Client: A histidine on one of the target's helices lies in the site this nanobody covers. The target is a VRR-NUC domain-containing protein from Novosphingopyxis sp. YJ-S2-01, possibly just one domain of it.

Target sequence: MPREAPKGASEVEIQASCKKRVEASFDAIMVAVPNGGKRSRWAAAQAKREGMRKGFPDTVIIGGLRNRGKVAFVEFKASSSLSTEQRDLLTTLHEAGHQCGVFRSQDTLADKLVDWGWL

Starting nanobody, numbered sequentially rather than by an antibody scheme: QVQLQESGGGLVQAGGSLRLSCAASGNTDIIAILGWYRQAPGKERELVASITRRGITNYADSVKGRFTISRDNAKNTVYLQMNSLKPEDTAVYYCAAKVLDWDGPRGGEPPVYTYWGQGTQVTVSS

Co-folded model of the target and the binder:
């Protein structure tokens, strides 16, 4: 049985390259939201009580002083589709007026930040 | 591939109440947002209320406190409870379904499709 490519491996590479690009090219920081990872049953329950939300975008980009008040919620995908939870939360954030997106390369993310007016 | 059917419109006295229903059929799994718009004669269609699958609501200022939107995801139905109706609320009310395609080939912001119902008349007499 052929082994599927490991999910998330090239997503980590995309995310890492995007962090370098965003922080080098824009007055911004890119912050991971630690929604994933294996947890004991106790640690998973504790994380949920602390407000962890399944499907929340894995990354937040926060503007510095040249980008006052700008925040973008971004998800990285190599080739896979969004889960239902990811789609629902991105949709909810988008309809509330937040900058949101799904990106598969640093170039498309940088282009979109320019379109959104990030400096 | 989404069909929307409104019901519950009619004639009502000022101060009265109506409850509109909109049943969605077809490819309903892709619907992200259900909502109500209205269009009075000679005016542009305006948003009245919308609700996401997770229950986040948005209301026009003119209806806040009087109208309540809700949805039943199991029935793919959205409701608009309209209380304290005024003659200014007289309009054709349209159900709308927005599809946000996050997996589209562009990436970034989703393309948006909006499907519309046929409309239901609400008339509020003084």
């Amino acid at each position: 049985m052929p082994r599927e490519a490991p999910k998330g491996a090239s997503e980590v590479e995309i995310q890492a390259s995007c962090k370098k690009r965003v922080e080098a090219s824009f007055d911004a920081i890119m912050v991971a939201v630690p929604n994933g990872g294996k947890r004991s049953r106790w640690a998973a329950a504790q994380a949920k009580r602390e407000g962890m939300r399944k499907g929340f975008p894995d990354t937040v980009i926060i503007g510095g002083l040249r980008n006052r008040g700008k925040v973008a919620f971004v998800e990285f995908k190599a080739s896979s589709s969004l889960s239902t939870e990811q789609r629902d939360l991105l949709t909810t954030l988008h309809e509330a007026g937040h900058q949101c997106g799904v990106f598969r390369s640093q170039d498309t993310l940088a282009d979109k930040l320019v379109d959104w007016g990030w400096l | 591939q989404v069909q929307l059917q409104e019901s519950g419109g009619g004639l009502v006295q000022a101060g009265g109440s109506l409850r509109l229903s909109c049943a969605a059929s077809g490819n309903t799994d892709i619907i992200a947002i259900l909502g109500w718009y209205r269009q009075a004669p000679g005016k542009e269609r305006e948003l009245v209320a919308s609700i996401t699958r997770r229950g986040i609501t948005n209301y026009a200022d003119s209806v806040k406190g009087r109208f309540t939107i809700s949805r039943d995801n199991a029935k793919n139905t959205v409701y608009l409870q309209m209380n304290s109706l005024k003659p200014e609320d007289t309009a054709v009310y349209y159900c709308a379904a927005k599809v946000l395609d996050w997996d589209g080939p562009r990436g970034g912001e989703p393309p948006v499709y909006t499907y519309w119902g046929q409309g239901t008349q609400v008339t509020v007499s003084s």

What surrounds that histidine?

Consultant: The target's His94 shares its helix with Arg87, Asp88, Leu90, Thr91, Thr92 and Glu95. Nearby are Leu82 in a loop, a strand from Cys100 to Phe103, and helical Lys112 and Trp116. All structures and effects here come from a computer model, and none is measured.

Client: How does the candidate D29T+L100V compare with the start?

Consultant: It is predicted to bind far worse. Previously, the binder's Asp29 in CDR1 has no lasting contact, while its Leu100 in CDR3 rests on the target's Thr91. The variant cannot be placed reliably, so the cause is unclear. The start remains the incumbent.

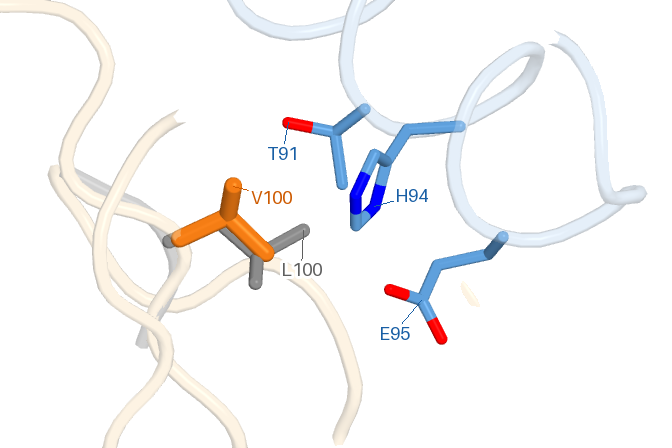
L100V near the target's Thr91, His94 and Glu95, with the old side chain gray, the new one orange and target residues blue. Here and below, any dashes link polar atoms that lie close in one sampled model; some don't hold up in repeat predictions, and the text doesn't count them.

Client: What about R54Y+P110R?

Consultant: Predicted binding is greatly reduced. The binder's Arg54 in CDR2 originally lies against the target's Asp88 and Leu89, near the target's own like-charged Arg53, and CDR3's Pro110 grazes the target's His94. With no dependable model of the variant, neither mutation can be blamed individually.

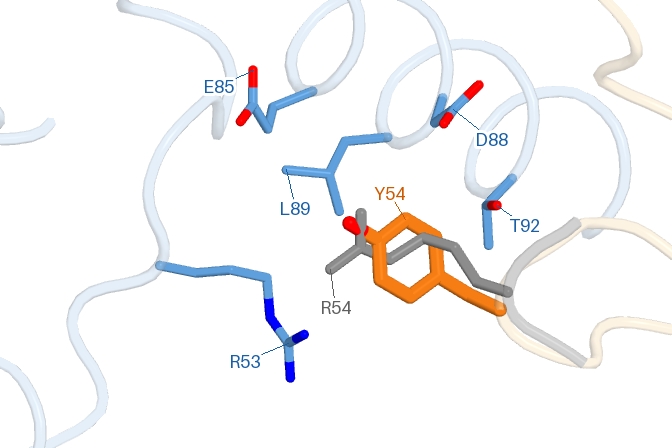
R54Y with the target's Arg53, Glu85, Asp88, Leu89 and Thr92.

Client: And D29T+K98R+L100V+G104R?

Consultant: This is expected to enhance affinity and becomes the incumbent. In CDR3, Lys98 only brushes the target's Glu95, whereas Arg98 forms a salt bridge with it. Val100 meets the target's Thr91 and now Glu95 too. The binder's Thr29 and Arg104 hold no steady contacts, and its Asp103 loses a backbone hydrogen bond to the target's Leu82. Since D29T+L100V alone fares poorly, the added pair makes the difference, plausibly through arginine's longer reach toward Glu95.

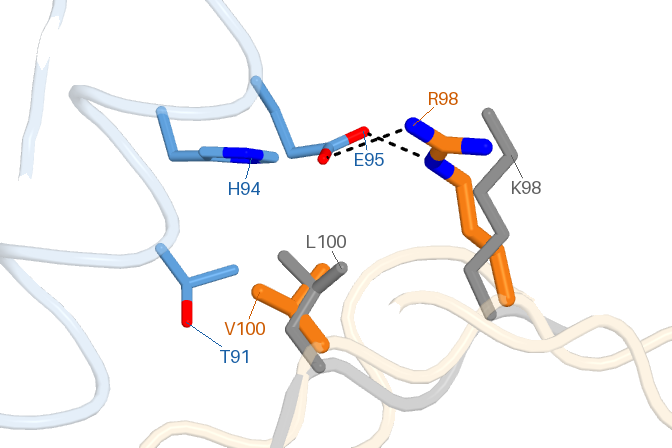
L100V and K98R beside the target's Thr91, His94 and Glu95.

Client: What does I33F+V112F do to that design?

Consultant: The predicted effect is strongly negative. CDR1's position 33 only skims the target's Glu95 with either side chain. CDR3's Phe112 presses against the target's His94, which valine hardly reaches, but the binder's Arg98 loses its salt bridge and Val100 leaves the target's Thr91. The added bulk may displace the loop.

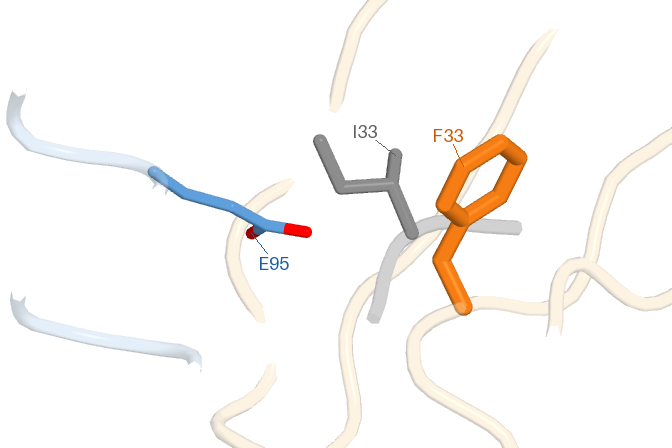
I33F next to the target's Glu95.

Client: How about R53S+R98V?

Consultant: It is expected to reduce affinity. In CDR2, Ser53 trades arginine's salt bridge with the target's Asp88 for a hydrogen bond, and the short, uncharged Val98 loses the target's Glu95. New hydrogen bonds elsewhere apparently fail to compensate.

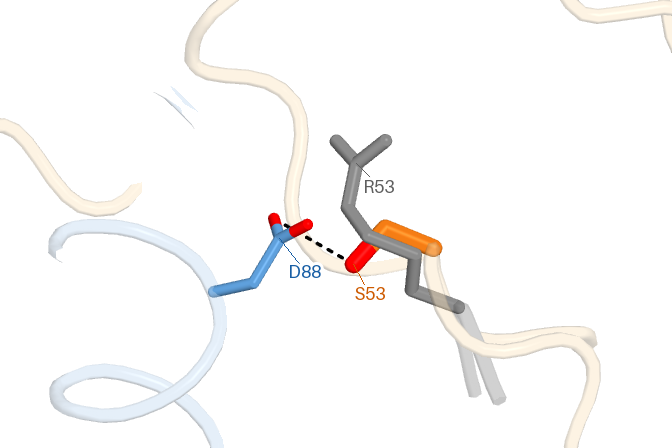
R53S with the target's Asp88.

Client: What happens with I30S+I33R, both in CDR1?

Consultant: Predicted binding is improved, and this candidate takes over as incumbent. Ser30, like isoleucine, just brushes the target's Arg87. Arg33 turns a marginal contact with the target's Glu95 into a salt bridge, and the binder's Glu109 gains a hydrogen bond to the target's Trp116. More positive charge at Glu95 is a likely explanation, though the mutations are not separated.

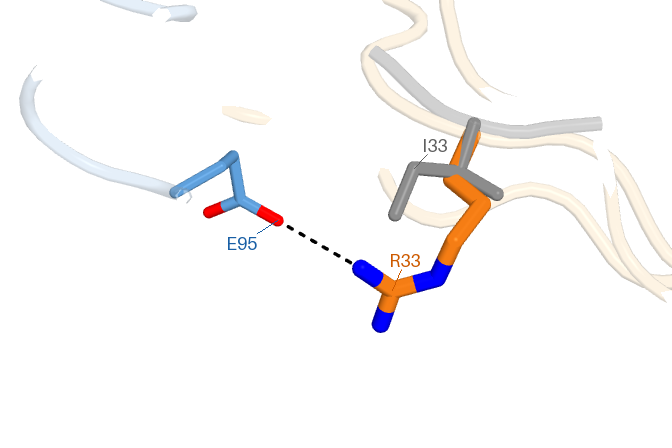
I33R beside the target's Glu95.

Client: How does S30N+A32G+V100A+E109Y fare?

Consultant: It is predicted to bind much worse. In the incumbent, Ser30 is peripheral, CDR1's Ala32 touches the target's Glu95, and Val100 touches its Thr91. CDR3's Glu109 pairs with the target's Lys112 and hydrogen-bonds to Trp116. Trimming side chains and removing that charge could both cost, but the variant's placement is too uncertain to say.

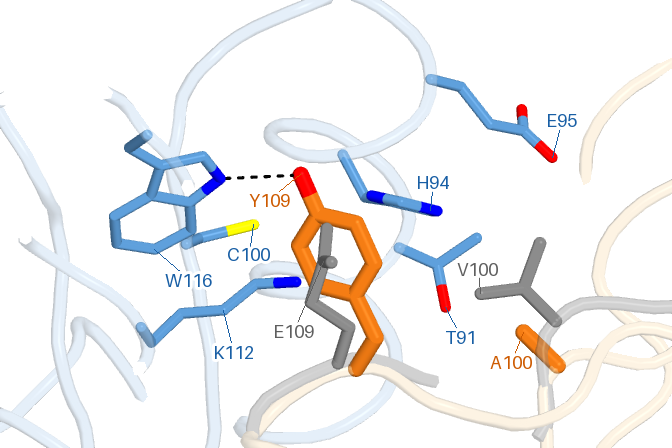
E109Y and V100A with the target's Thr91, His94, Glu95, Cys100, Lys112 and Trp116.

Client: And S30R+R98K+W102F+E109D?

Consultant: The predicted effect is very negative. The incumbent's Trp102, in CDR3, nestles among the target's Leu82, Leu90, His94, Cys100, Gly101 and Val102, and hydrogen-bonds to Thr91. Phenylalanine lacks the ring NH for that bond and also loses Leu82 and Gly101. The shorter Asp109 keeps the target's Lys112 but loses Trp116, and Arg30 brings like charge against the target's Arg87. Lys98 retains its salt bridge, so the other mutations look more suspect.

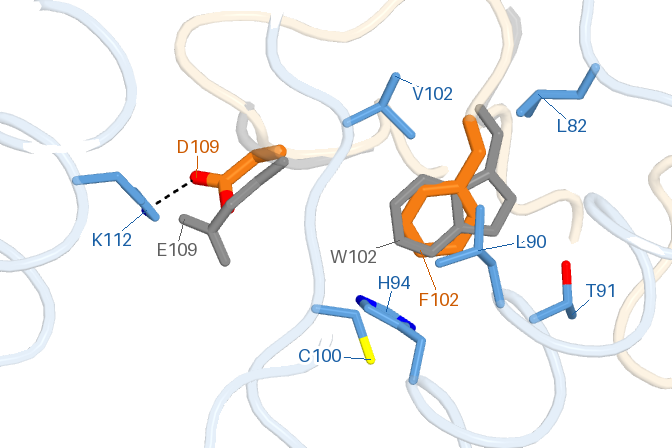
W102F and E109D with the target's Leu82, Leu90, Thr91, His94, Cys100, Val102 and Lys112.

Client: What of W102F+D103E?

Consultant: Predicted binding is reduced. CDR3's Glu103 keeps aspartate's salt bridge with the target's Arg87 and adds contacts with Ser81 and Leu82, including a backbone hydrogen bond. However, Phe102 again gives up the target's Leu82, Gly101 and the Thr91 hydrogen bond, and the binder's Glu109 loses its bond to Trp116. The smaller ring probably costs more than glutamate adds.

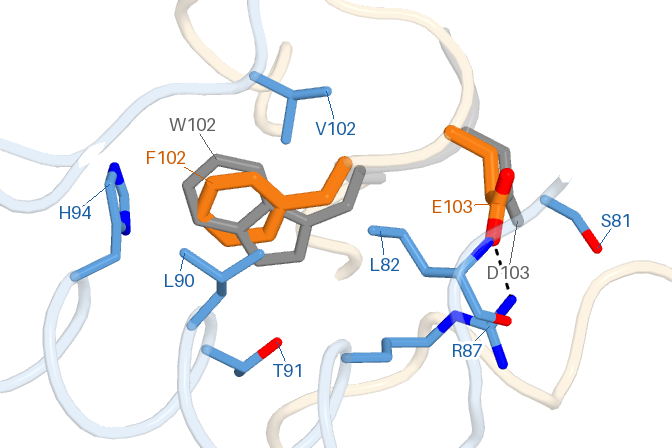
W102F and D103E with the target's Ser81, Leu82, Arg87, Leu90, Thr91, His94 and Val102.

Client: How does R53H+R54N in CDR2 compare?

Consultant: It is predicted to bind better, making it the new incumbent. His53 gives up the salt bridge with the target's Asp88 but lies against Asp88, Thr91 and Thr92, hydrogen-bonding to Thr92. Asn54 hardly touches that threonine, yet it removes a positive charge near the target's Arg53. Either the snugger fit or the relieved repulsion could be responsible.

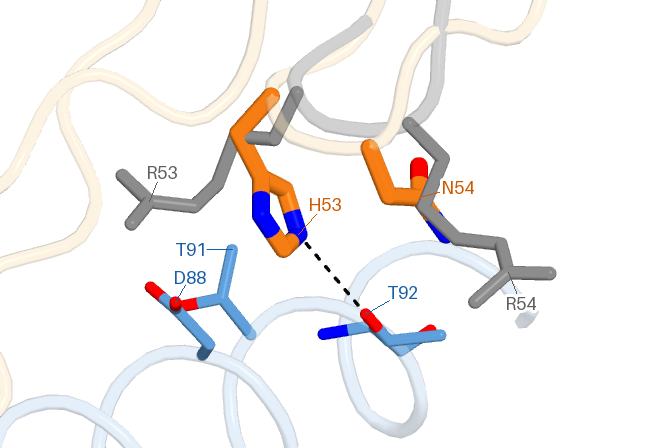
R53H and R54N with the target's Asp88, Thr91 and Thr92.

Client: What about H53Y+W102Y?

Consultant: That is expected to reduce affinity sharply, and no trustworthy arrangement emerges. The binder's His53 and Trp102 both combine ring packing with a hydrogen bond, to the target's Thr92 and Thr91 respectively. Tyrosine is also aromatic, but its hydroxyl may be misplaced for those bonds.

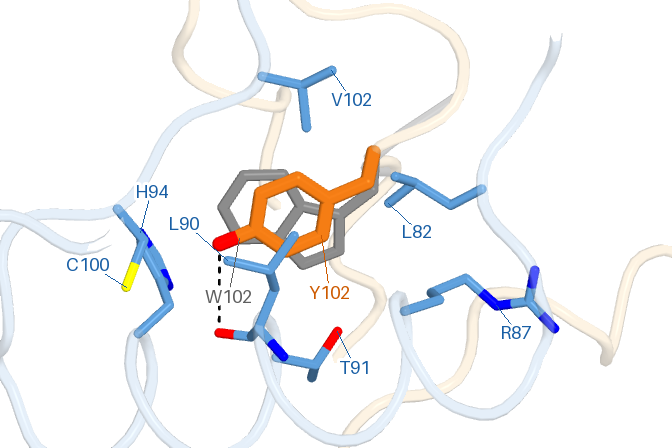
W102Y with the target's Leu82, Arg87, Leu90, Thr91, His94, Cys100 and Val102.

Client: And S30W+D103W?

Consultant: The predicted effect is negative. Trp30 leans on the target's Arg87, which serine only grazes, but Trp103 forfeits the salt bridge to that arginine and finds no stable partner. Arg87 seems better served by an opposite charge than by a ring.

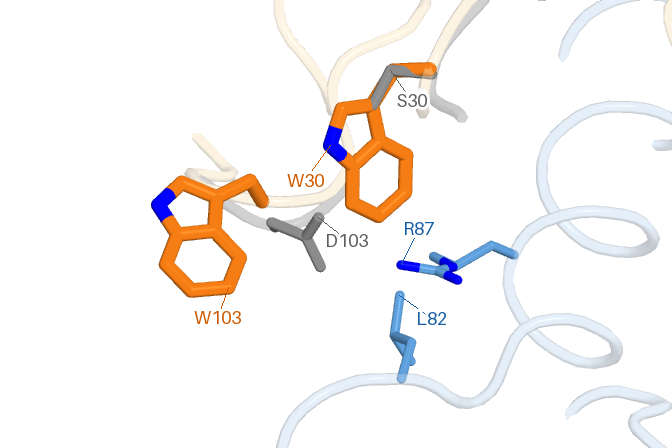
D103W and S30W near the target's Leu82 and Arg87.

Client: What does W102K+G107Q give?

Consultant: Predicted binding is far weaker, with no reliable model of the complex. Lysine would put a charge into the largely nonpolar pocket that the binder's Trp102 fills. Glutamine adds bulk where CDR3's Gly107 skims the target's Phe103, Thr108 and Lys112. Either could be disruptive.

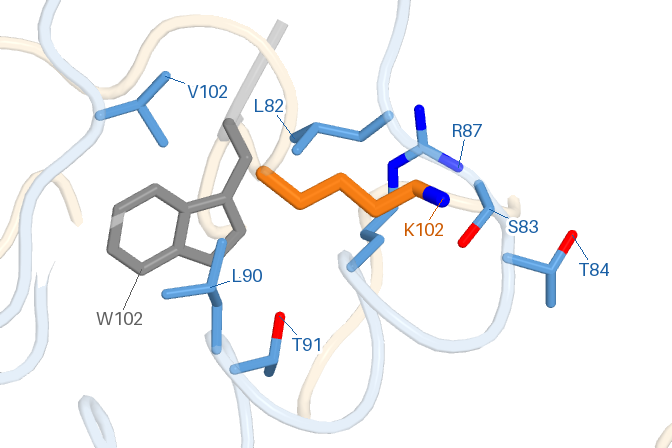
W102K laid onto the earlier design's pose, with the target's Leu82, Ser83, Thr84, Arg87, Leu90, Thr91 and Val102.

Client: How about S30L+G108Y?

Consultant: This candidate is predicted to bind much worse. The binder's Ser30 has little contact to lose, whereas CDR3's Gly108 hydrogen-bonds backbone to backbone with the target's Val102. Such a close approach may leave no room for tyrosine, though the variant's position is too uncertain to confirm that.

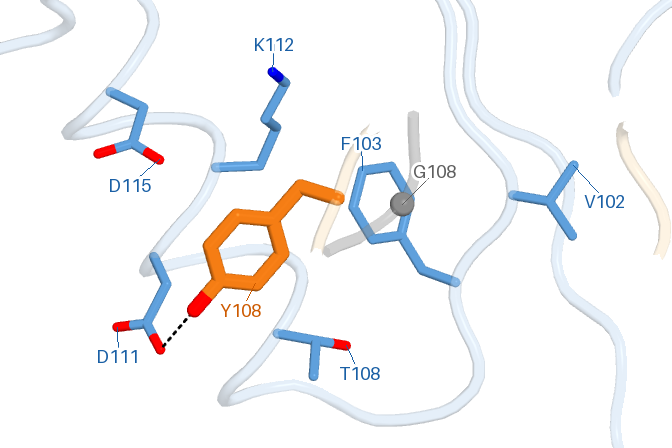
G108Y with the target's Val102, Phe103, Thr108, Asp111, Lys112 and Asp115.

Client: And A32Q+H53N+D103S+P110A?

Consultant: A large drop in affinity is expected. Gln32 touches the target's Thr91 instead of Glu95, and the binder's Arg33 loses its salt bridge to Glu95. Asn53 hydrogen-bonds to the target's Asp88 but abandons both threonines. Ser103 loses the target's Arg87, and Ala110 loses proline's contact with His94. The damage is too widespread to assign to one mutation.

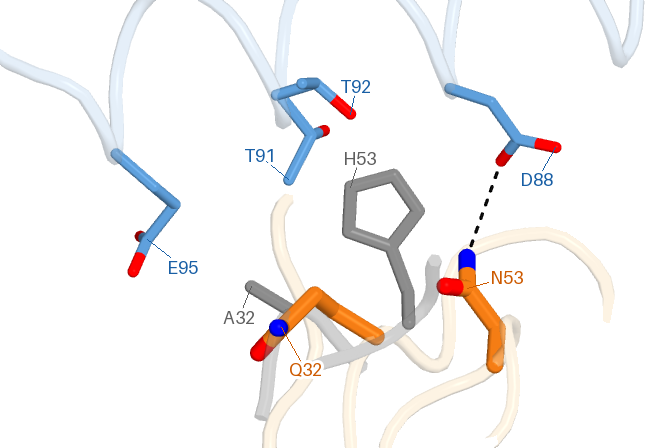
H53N and A32Q with the target's Asp88, Thr91, Thr92 and Glu95.

Client: What happens with T29Y+H53T?

Consultant: Predicted binding is reduced. Tyr29 rests against the target's Arg87, which threonine scarcely reaches, but Thr53 keeps none of histidine's contacts with the target's Asp88, Thr91 and Thr92. The new peripheral contact apparently cannot replace them.

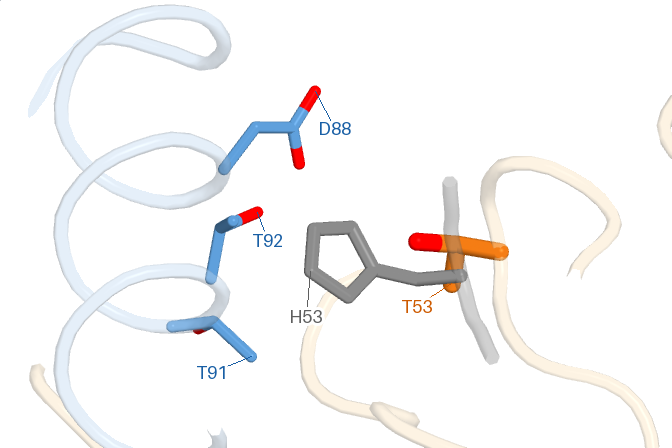
H53T near the target's Asp88, Thr91 and Thr92.

Client: Which design is best overall?

Consultant: The one carrying D29T+I30S+I33R+R53H+R54N+K98R+L100V+G104R. It is predicted to bind far better than the start, with a confidently modelled interface.

Final sequence: QVQLQESGGGLVQAGGSLRLSCAASGNTTSIARLGWYRQAPGKERELVASITHNGITNYADSVKGRFTISRDNAKNTVYLQMNSLKPEDTAVYYCAARVVDWDRPRGGEPPVYTYWGQGTQVTVSS

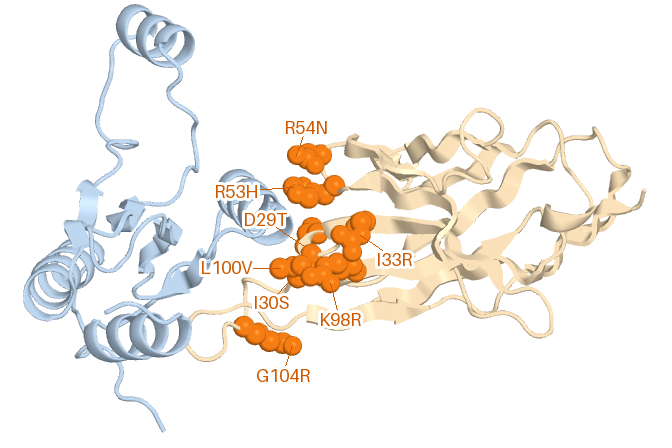
The whole final complex, with the target pale blue, the binder pale orange and side chains that differ from the start as orange spheres.

Client: So what does this target want from a binder?

Consultant: The predictions favor tryptophan at binder position 102, filling the pocket between the target's Leu90, His94 and the strand while hydrogen-bonding to Thr91. Around it they favor complementary charges: arginines at 33 and 98 for the target's Glu95, an acid at 103 for Arg87, and glutamate at 109 for Lys112 and Trp116. Histidine at 53 suits the target's Asp88, Thr91 and Thr92, accompanied by a neutral residue at 54. The binder's Ala32, Gly108 and Pro110 supply compact contacts worth keeping.

They disfavor replacing the binder's Trp102, adding bulk at 108 or phenylalanines at 33 and 112, placing positive charge beside the target's Arg87, and trading central polar contacts for peripheral rings. Because every candidate combines mutations, each single-position preference remains an inference.